# Tuning an antibody Fv against a YozE SAM-like domain

A lone tryptophan stands out in this binding site, on a helix whose small alanines leave room for an incoming side chain. Nearby, a loop runs into a second helical stretch, and both carry acidic residues. The target is a YozE SAM-like domain-containing protein from Sphingomonadaceae, and the binder is an antibody Fv.

Target sequence: MQPENDNGDSFGTWLLSQQDHEGWIGALAKAAKSDRRFPRAGDPDAVRKHLSEAQAEGDMFEAVDDAENLWINR

Starting Fv: VH: QVQLVESGGGVVQPGRSLRLSCAASGFKFSKSNLHWVRQAPGKGLEWVAVISYEGKELYSVDSVKGRFTISRDNSKNTLFLQMNSLRAEDTAVYYCAKKLFTPDEFGVMFVWGQGTTVTVSS VL: QSVLTQPPSVSAAPGQKVTISCSGSSSDLENSYWSWYQQLPGTAPKLLIYDVNKRESGIPDRFSGSKSGTSTTLGITGLQTGDEADYYCGTSTILSPLIVFGGGTKLTVL

Folding the sequences together gives this model.
């Protein structure tokens, strides 16, 4: 269950490349780059599990939802 | 505008209880982790406790574990601190606080209210 | 648990420059965001600097921040008597509920 987008990127890897994205997606990407335990090869649910275990703010889960929609359409 | 208004402080004897409240507005309360921070007279800031936005994950500083309980009511945008078995060293101004994130440079900062004073003395 | 170390006090004359340091352990704080707070007597602490070096709205540019490793520094130039206050550093991460404060530094303007 490691879905890739049309360019063959896992969600975790793709998200790390979004640091220049405006708003919460870019903020999430920057935080993920600084997090040594971030699931870089993970799908969106692996990222959500990581955020839940870290007690991330609820707005970060909304950012994951928005990022997933962008990732799939790429 | 984030607003946090603490209440419920007072003067009590050691061993007694108090319940602090914090009325919140100006942000998505149900999406925010919330904190209590205190400052004893003449001392620095001390983080006391945090509750996750769903109310499922709670952490507190060791000196209050077993005595203080943090809770929240998302339907009323209200944070609580139940303080039992109060000790003289719990005397402080108690602040309700949240992390604030900026959209441009995704910074982390703390905002808090004006505080409510708890005095524990015999 | 990580602790942030600040000098207990600093002083300088009006018009001069002062720096206040804040340091912690490298492994726990490498990915942390740093902020500085000013507490005037009888008031709640107020944000000065966030994200290491960003000034809050309305804060004059004589307040500045910087970071080297797990140490941050608040700089204040052109000191005024109204700058007498306690100054606290704080740090946290986006993905953790925990926060850490420094013990505070009392600034006296002589």
């Amino acid at each position: 269950m490691q879905p890739e987008n049309d360019n063959g990127d896992s969600f975790g890897t793709w998200l790390l490349s979004q640091q220049d994205h405006e708003g919460w997606i870019g903020a999430l990407a920057k935080a993920a780059k600084s997090d040594r335990r971030f699931p870089r090869a993970g799908d969106p649910d692996a990222v959500r599990k990581h955020l839940s275990e870290a007690q991330a703010e609820g707005d970060m889960f909304e950012a994951v939802d928005d990022a997933e929609n962008l990732w799939i359409n790429r | 505008q984030v607003q946090l208004v603490e209440s419920g402080g007072g003067v009590v004897q050691p061993g007694r209880s108090l319940r602090l409240s914090c009325a919140a507005s100006g942000f998505k309360f149900s999406k925010s982790n919330l904190h209590w921070v205190r400052q004893a007279p003449g001392k620095g800031l001390e983080w006391v406790a945090v509750i996750s936005y769903e109310g499922k994950e709670l952490y507190s500083v060791d000196s209050v574990k077993g005595r203080f309980t943090i809770s929240r009511d998302n339907s009323k945008n209200t944070l609580f601190l139940q303080m039992n078995s109060l000790r003289a060293e719990d005397t402080a101004v108690y602040y309700c606080a949240k992390k604030l994130f900026t959209p441009d440079e995704f910074g982390v900062m703390f905002v808090w209210g004006q505080g409510t004073t708890v005095t524990v003395s015999s | 648990q990580s602790v942030l170390t600040q000098p207990p006090s600093v002083s300088a004359a009006p018009g001069q420059k002062v720096t206040i340091s804040c340091s912690g352990s490298s492994s726990d704080l490498e990915n942390s965001y740093w902020s500085w707070y000013q507490q005037l007597p009888g008031t709640a602490p107020k944000l000065l600097i966030y994200d290491v070096n960003k000034r809050e709205s309305g804060i004059p540019d004589r307040f500045s921040g910087s970071k080297s490793g797990t140490s941050t520094t608040l700089g204040i130039t052109g000191l005024q008597t109204g700058d007498e206050a306690d100054y606290y550093c704080g740090t946290s991460t986006i993905l953790s509920p925990l926060i850490v404060f420094g013990g505070g530094t009392k600034l006296t303007v002589l």

All structures and binding effects here are computed predictions, not experimental findings. Binder residues are marked VH or VL and numbered sequentially along each chain. Each variant is compared with the template, meaning the best design so far.

## 1. VH E57Q

VH E57Q leaves predicted binding essentially unchanged. The original glutamate in CDR-H2 rests against target Q55, while the glutamine cannot be placed reliably. Removing a negative charge near an acidic site brings no evident benefit here, and the starting Fv remains the template.

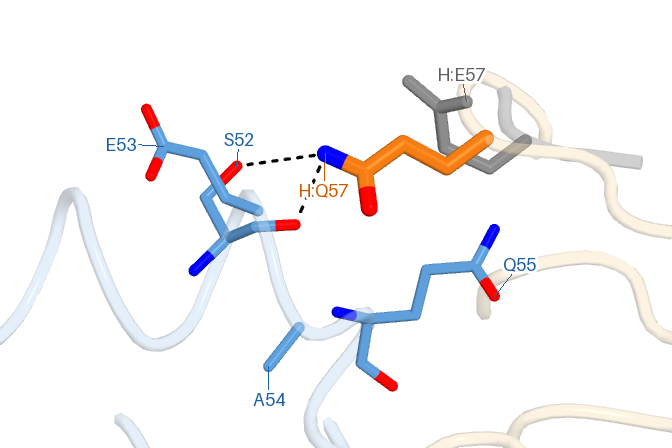
VH E57Q near target S52, E53, A54 and Q55, with the old side chain gray, the new one orange and target residues blue. These views use one predicted model apiece and draw its polar contacts as dashes; the discussion ignores those that don't recur across predictions.

## 2. VH Y53F+E57Q+F110W

With VH Y53F+E57Q+F110W, predicted binding is improved, and this becomes the template. VH F53 in CDR-H2 lies against target E57, G58 and F61, just as the tyrosine does. Neither VH Q57 nor VH W110 in CDR-H3 holds a lasting contact. Target Q55 loses its hydrogen bond and packing with VH Y59 and meets VH L58 instead.

A ring without a hydroxyl may suit the glycine and phenylalanine surface better, but this variant cannot separate the three changes.

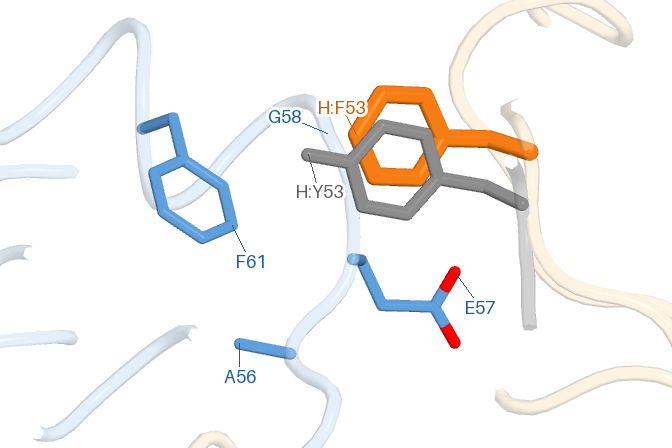
VH Y53F beside target A56, E57, G58 and F61.

## 3. VH V108L

VH V108L improves predicted binding and is carried forward. Neither side chain at this CDR-H3 position makes a steady contact with the target, so the contacts do not explain the gain. The larger leucine might support the loop from within.

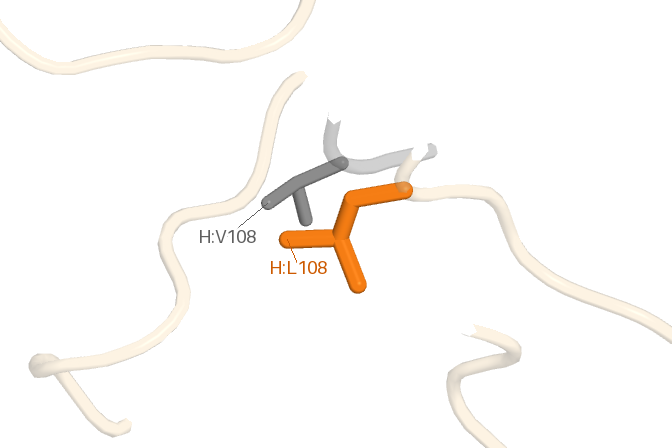
VH V108L, with no target residue near enough to show.

## 4. VH S32Y

Predicted binding is reduced by VH S32Y. The CDR-H1 serine only grazes target E57, whereas tyrosine forms a hydrogen bond to target D59. Meanwhile, the salt bridge from VH K28 to target E62 disappears. Fitting the large ring may shift the loop at a cost the new bond cannot repay, and serine stays.

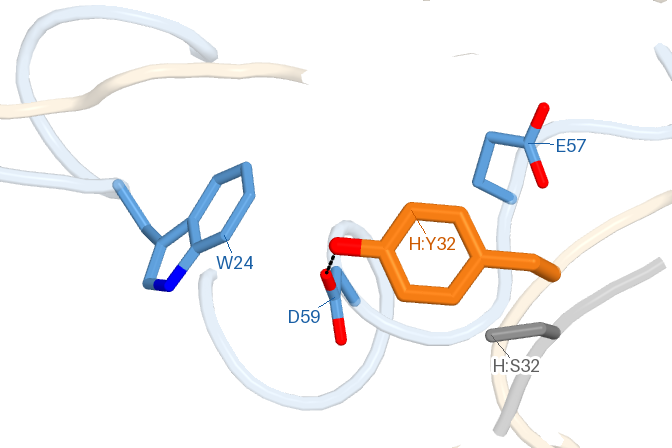
VH S32Y with target W24, E57 and D59.

## 5. VH K99N

VH K99N reduces predicted binding and is dropped. Both residues at this CDR-H3 position merely brush target E57. Elsewhere, VH K28 loses its bridge to target E62, and VH K31 stops packing against target G58. The lysine may offer a useful charge near the acidic loop, or help position CDR-H1.

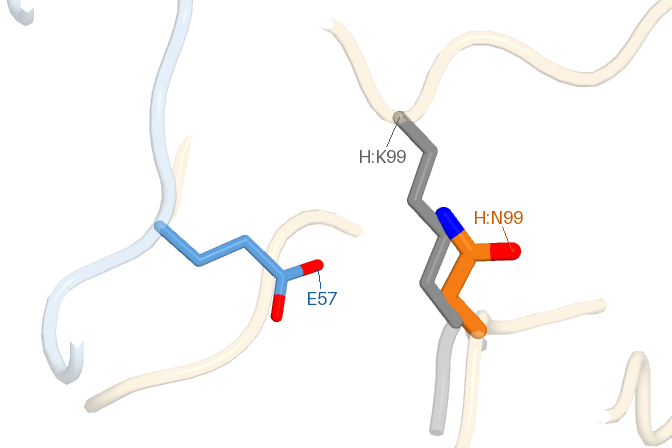
VH K99N next to target E57.

## 6. VH S32P+N33M+F101R

For VH S32P+N33M+F101R, predicted binding is greatly reduced, so the template stands. In the template, VH N33 hydrogen-bonds to the backbone of target Q55 and uses its own backbone to bond with target E57. VH F101 covers target W24 and A27.

None of the new residues can be placed with confidence. Proline restricts the backbone, methionine lacks asparagine's amide, and arginine brings charge to a nonpolar patch. Any of these could contribute.

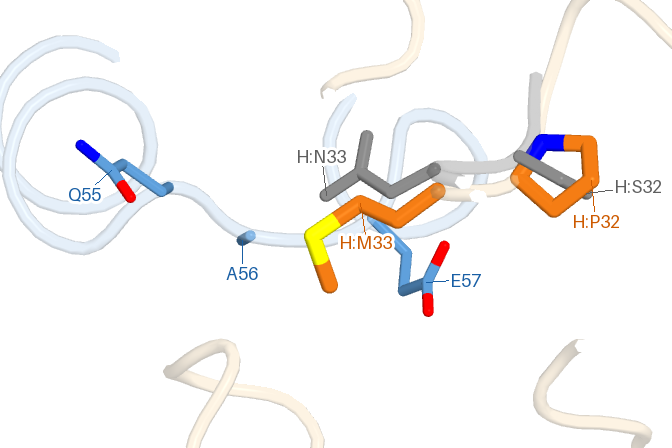
VH S32P+N33M near target Q55, A56 and E57.

## 7. VL E30D

VL E30D makes no appreciable difference to predicted binding. This CDR-L1 change shortens the side chain but keeps its charge, and neither version engages the target consistently. The template keeps glutamate.

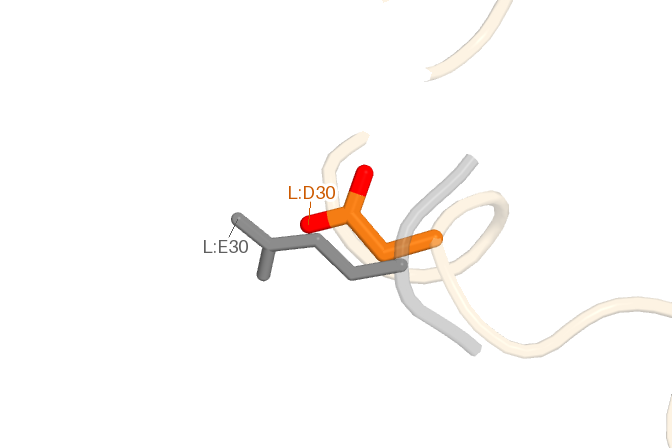
VL E30D, with no target residue within drawing range.

## 8. VH F53H

With VH F53H, predicted binding is reduced. Histidine still lies against target E57 and G58 but loses target F61, and the bridge between VH K28 and target E62 also goes. A smaller, more polar ring is probably a poorer partner for the target's phenylalanine. VH F53 is retained.

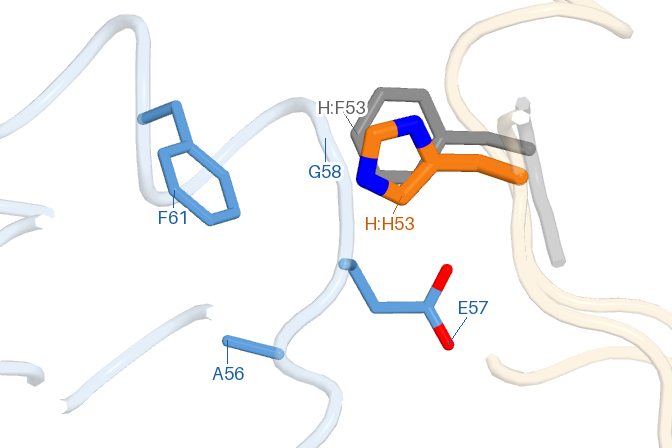
VH F53H facing target A56, E57, G58 and F61.

## 9. VH F53Y

The reversion VH F53Y reduces predicted binding and is not kept. In this background, tyrosine contacts target E57 and G58 but misses F61, although VL I94 gains a contact with target W24. This isolates one change from variant 2 and supports the idea that removing the hydroxyl contributes to that gain.

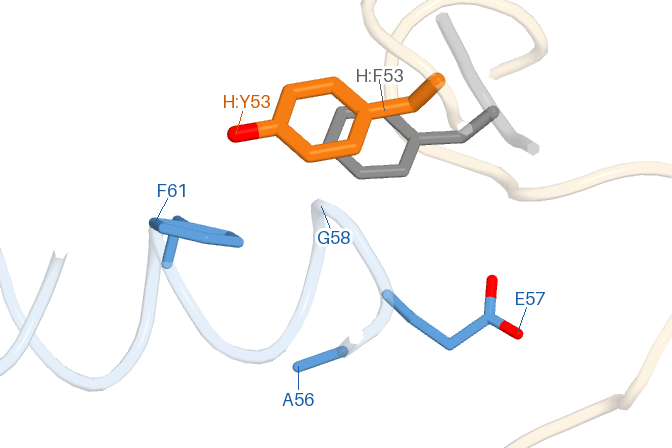
VH F53Y alongside target A56, E57, G58 and F61.

## 10. VL P97A

Predicted binding is about the same with VL P97A. The CDR-L3 proline sits against target A54 and Q55, while alanine instead makes a backbone hydrogen bond with target A54. Unlike proline, alanine has a backbone NH to donate, and the new bond may offset the lost packing. Proline stays.

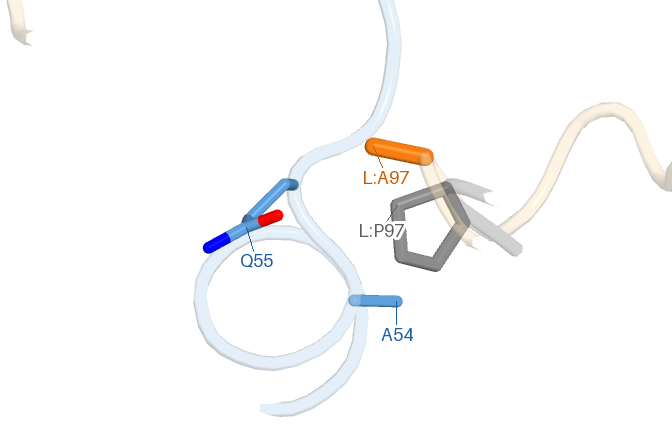
VL P97A by target A54 and Q55.

## 11. VH K31R+F53Y+L58V

VH K31R+F53Y+L58V reduces predicted binding, and none of it is carried forward. In CDR-H1, arginine preserves lysine's backbone bond to target G58 and bridge to target E62, and adds a bridge to target D59. However, it loses the lysine's packing.

VH Y53 again misses target F61, VH V58 scarcely reaches target Q55 as VH Q57 moves against it, and the VH K28 bridge is lost. Since VH F53Y is unfavorable alone, the arginine's own effect remains unclear.

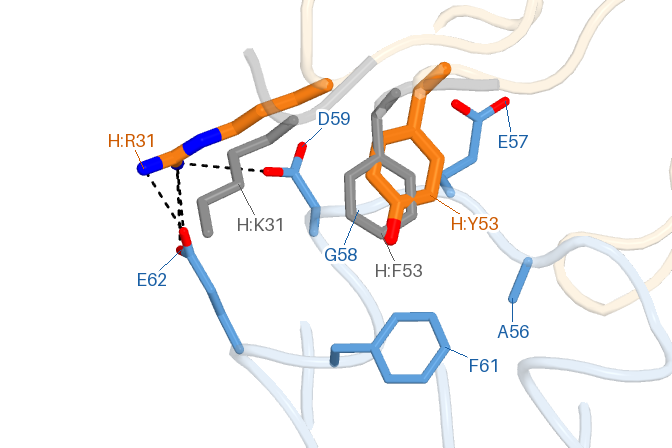
VH K31R+F53Y with target E57, G58, D59, F61 and E62.

## 12. VH K28G+P103T + VL S96L

Predicted binding is reduced with VH K28G+P103T + VL S96L, leaving the template as it is. Glycine removes the salt bridge to target E62, and threonine gives up the CDR-H3 proline's fit against target G23 and W24. VL L96, like serine, only skims target A54.

VH Q57 gains a hydrogen bond to target S52, but VH K31 and VH L58 lose their packing against target G58 and Q55, respectively. The lost contacts plausibly explain the result, though no single change can be blamed.

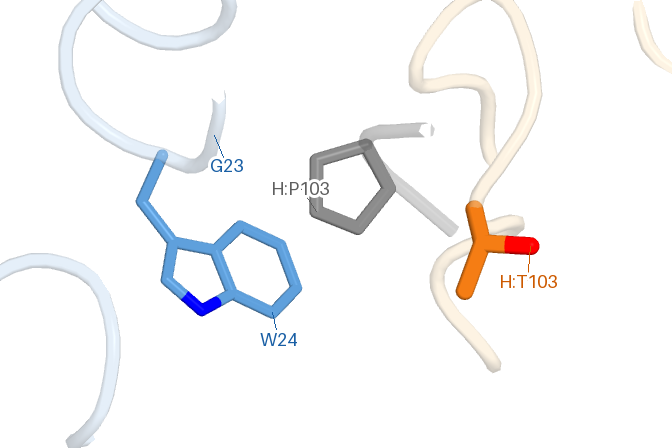
VH P103T near target G23 and W24.

## 13. VH F101I + VL T93D+L98N

VH F101I + VL T93D+L98N improves predicted binding, and all three changes enter the template. Isoleucine keeps the contact with target W24 but gives up target A27. Neither CDR-L3 position has a steady target contact before or after.

Elsewhere, VH K99 now packs against target E57 and VL L95 against target L51. The loops may be settling into a closer fit, but the credit belongs to the set.

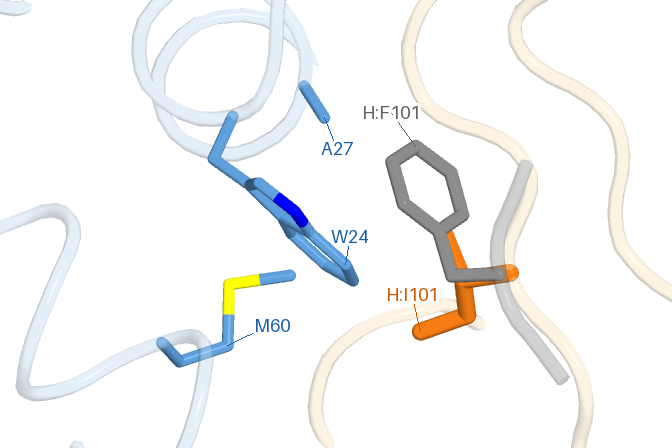
VH F101I with target W24, A27 and M60.

## 14. VL P97A

On the updated template, VL P97A leaves predicted binding effectively unchanged. Alanine again bonds to the backbone of target A54, this time keeping the contact with target Q55. VL S96 gains packing against target A54, and VL L95 trades target M60 for D35. These shifts appear to balance, and proline is retained.

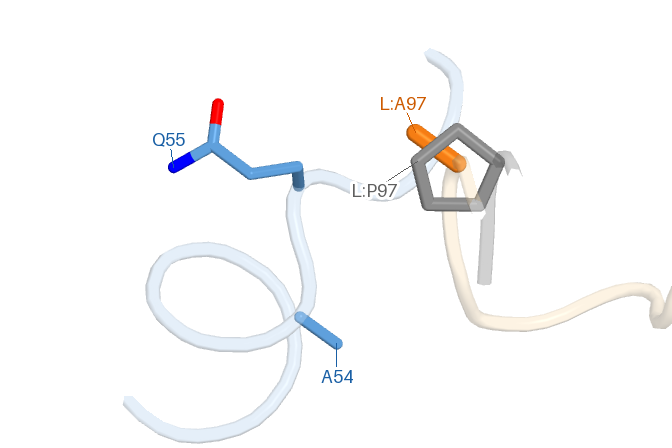
VL P97A beside target A54 and Q55.

## 15. VH K31S

Predicted binding is improved by VH K31S, which is carried forward. Serine preserves the backbone bond and packing with target G58. At target E62, a hydrogen bond replaces the lysine's salt bridge and packing. With VH K28 already pairing with that glutamate, a second long, flexible lysine may cost more to order and desolvate than it returns.

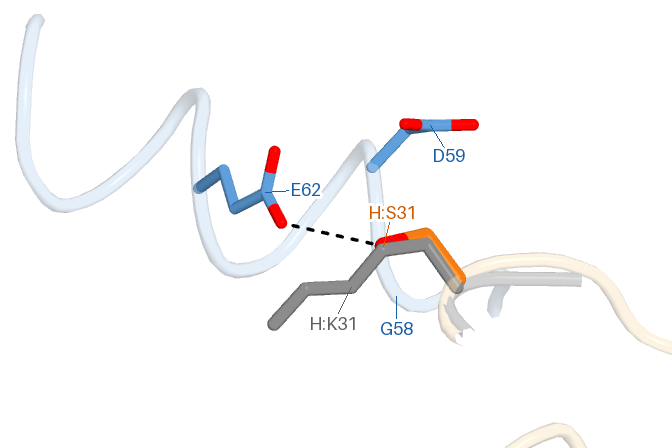
VH K31S near target G58, D59 and E62.

## 16. VL S96Y

VL S96Y improves predicted binding and joins the template. Where serine hardly reaches target A54, tyrosine lies against target D35, R37 and A54 and hydrogen-bonds to D35 and R37. The bond from VH S31 to target E62 is lost.

Leucine makes no such contacts in variant 12, which suggests that the ring's reach and polar tip matter more than bulk alone.

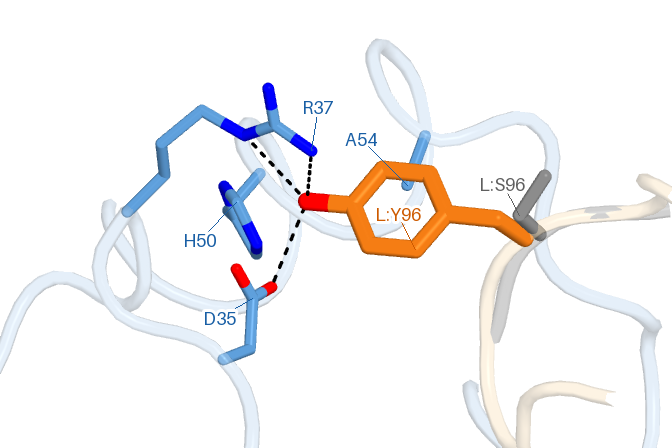
VL S96Y among target D35, R37, H50 and A54.

## 17. VH F53R

With VH F53R, predicted binding is sharply reduced, so phenylalanine stays. Arginine touches target G58 and F61 but loses target E57. VH N33 gains a hydrogen bond to target E57, and VH Q57 replaces VH L58 against target Q55, adding a hydrogen bond there.

Despite the acids nearby, the arginine forms no salt bridge. Partly burying its charge where a neutral ring fits is a likely penalty.

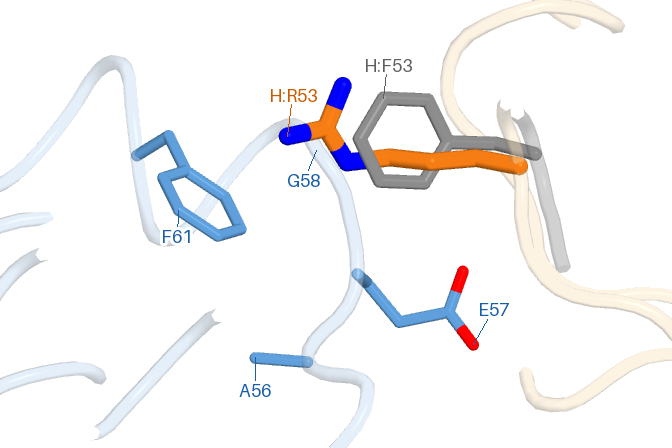
VH F53R against target A56, E57, G58 and F61.

## The final design and what the target wants

The best design is variant 16, whose predicted binding is greatly improved over the start and whose interface is modelled with confidence. It carries VH K31S+Y53F+E57Q+F101I+V108L+F110W and VL T93D+S96Y+L98N.

Final Fv: VH: QVQLVESGGGVVQPGRSLRLSCAASGFKFSSSNLHWVRQAPGKGLEWVAVISFEGKQLYSVDSVKGRFTISRDNSKNTLFLQMNSLRAEDTAVYYCAKKLITPDEFGLMWVWGQGTTVTVSS VL: QSVLTQPPSVSAAPGQKVTISCSGSSSDLENSYWSWYQQLPGTAPKLLIYDVNKRESGIPDRFSGSKSGTSTTLGITGLQTGDEADYYCGTSDILYPNIVFGGGTKLTVL

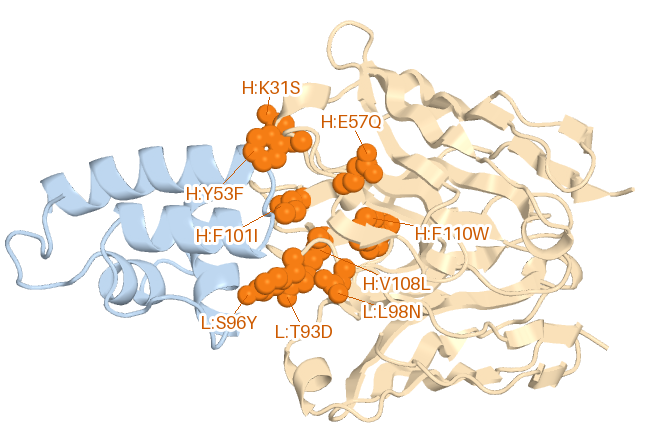
The final complex, with the target pale blue, the binder pale orange and side chains that differ from the start as orange spheres.

The predictions favor a plain aromatic ring at VH 53, spanning target E57, G58 and F61. Beside it, they favor small serines at VH 31 and 32, VH N33 bonding to the target loop, and lysine at VH 99. The bridge from VH K28 to target E62 looks worth preserving, since every variant reported to lose it has reduced predicted binding.

Around target W24 and along its helix, the favored contacts are nonpolar: VH I101, P103 and F106, with VL I94 and L95. Tyrosine at VL 96 extends the interface to target D35 and R37, while VL 97 accepts proline or alanine. Leucine is preferred over valine at VH 108, even without a direct contact.

The predictions argue against polar or charged replacements at VH 53, a bulky ring at VH 32, and assuming that an acidic site will reward arginine.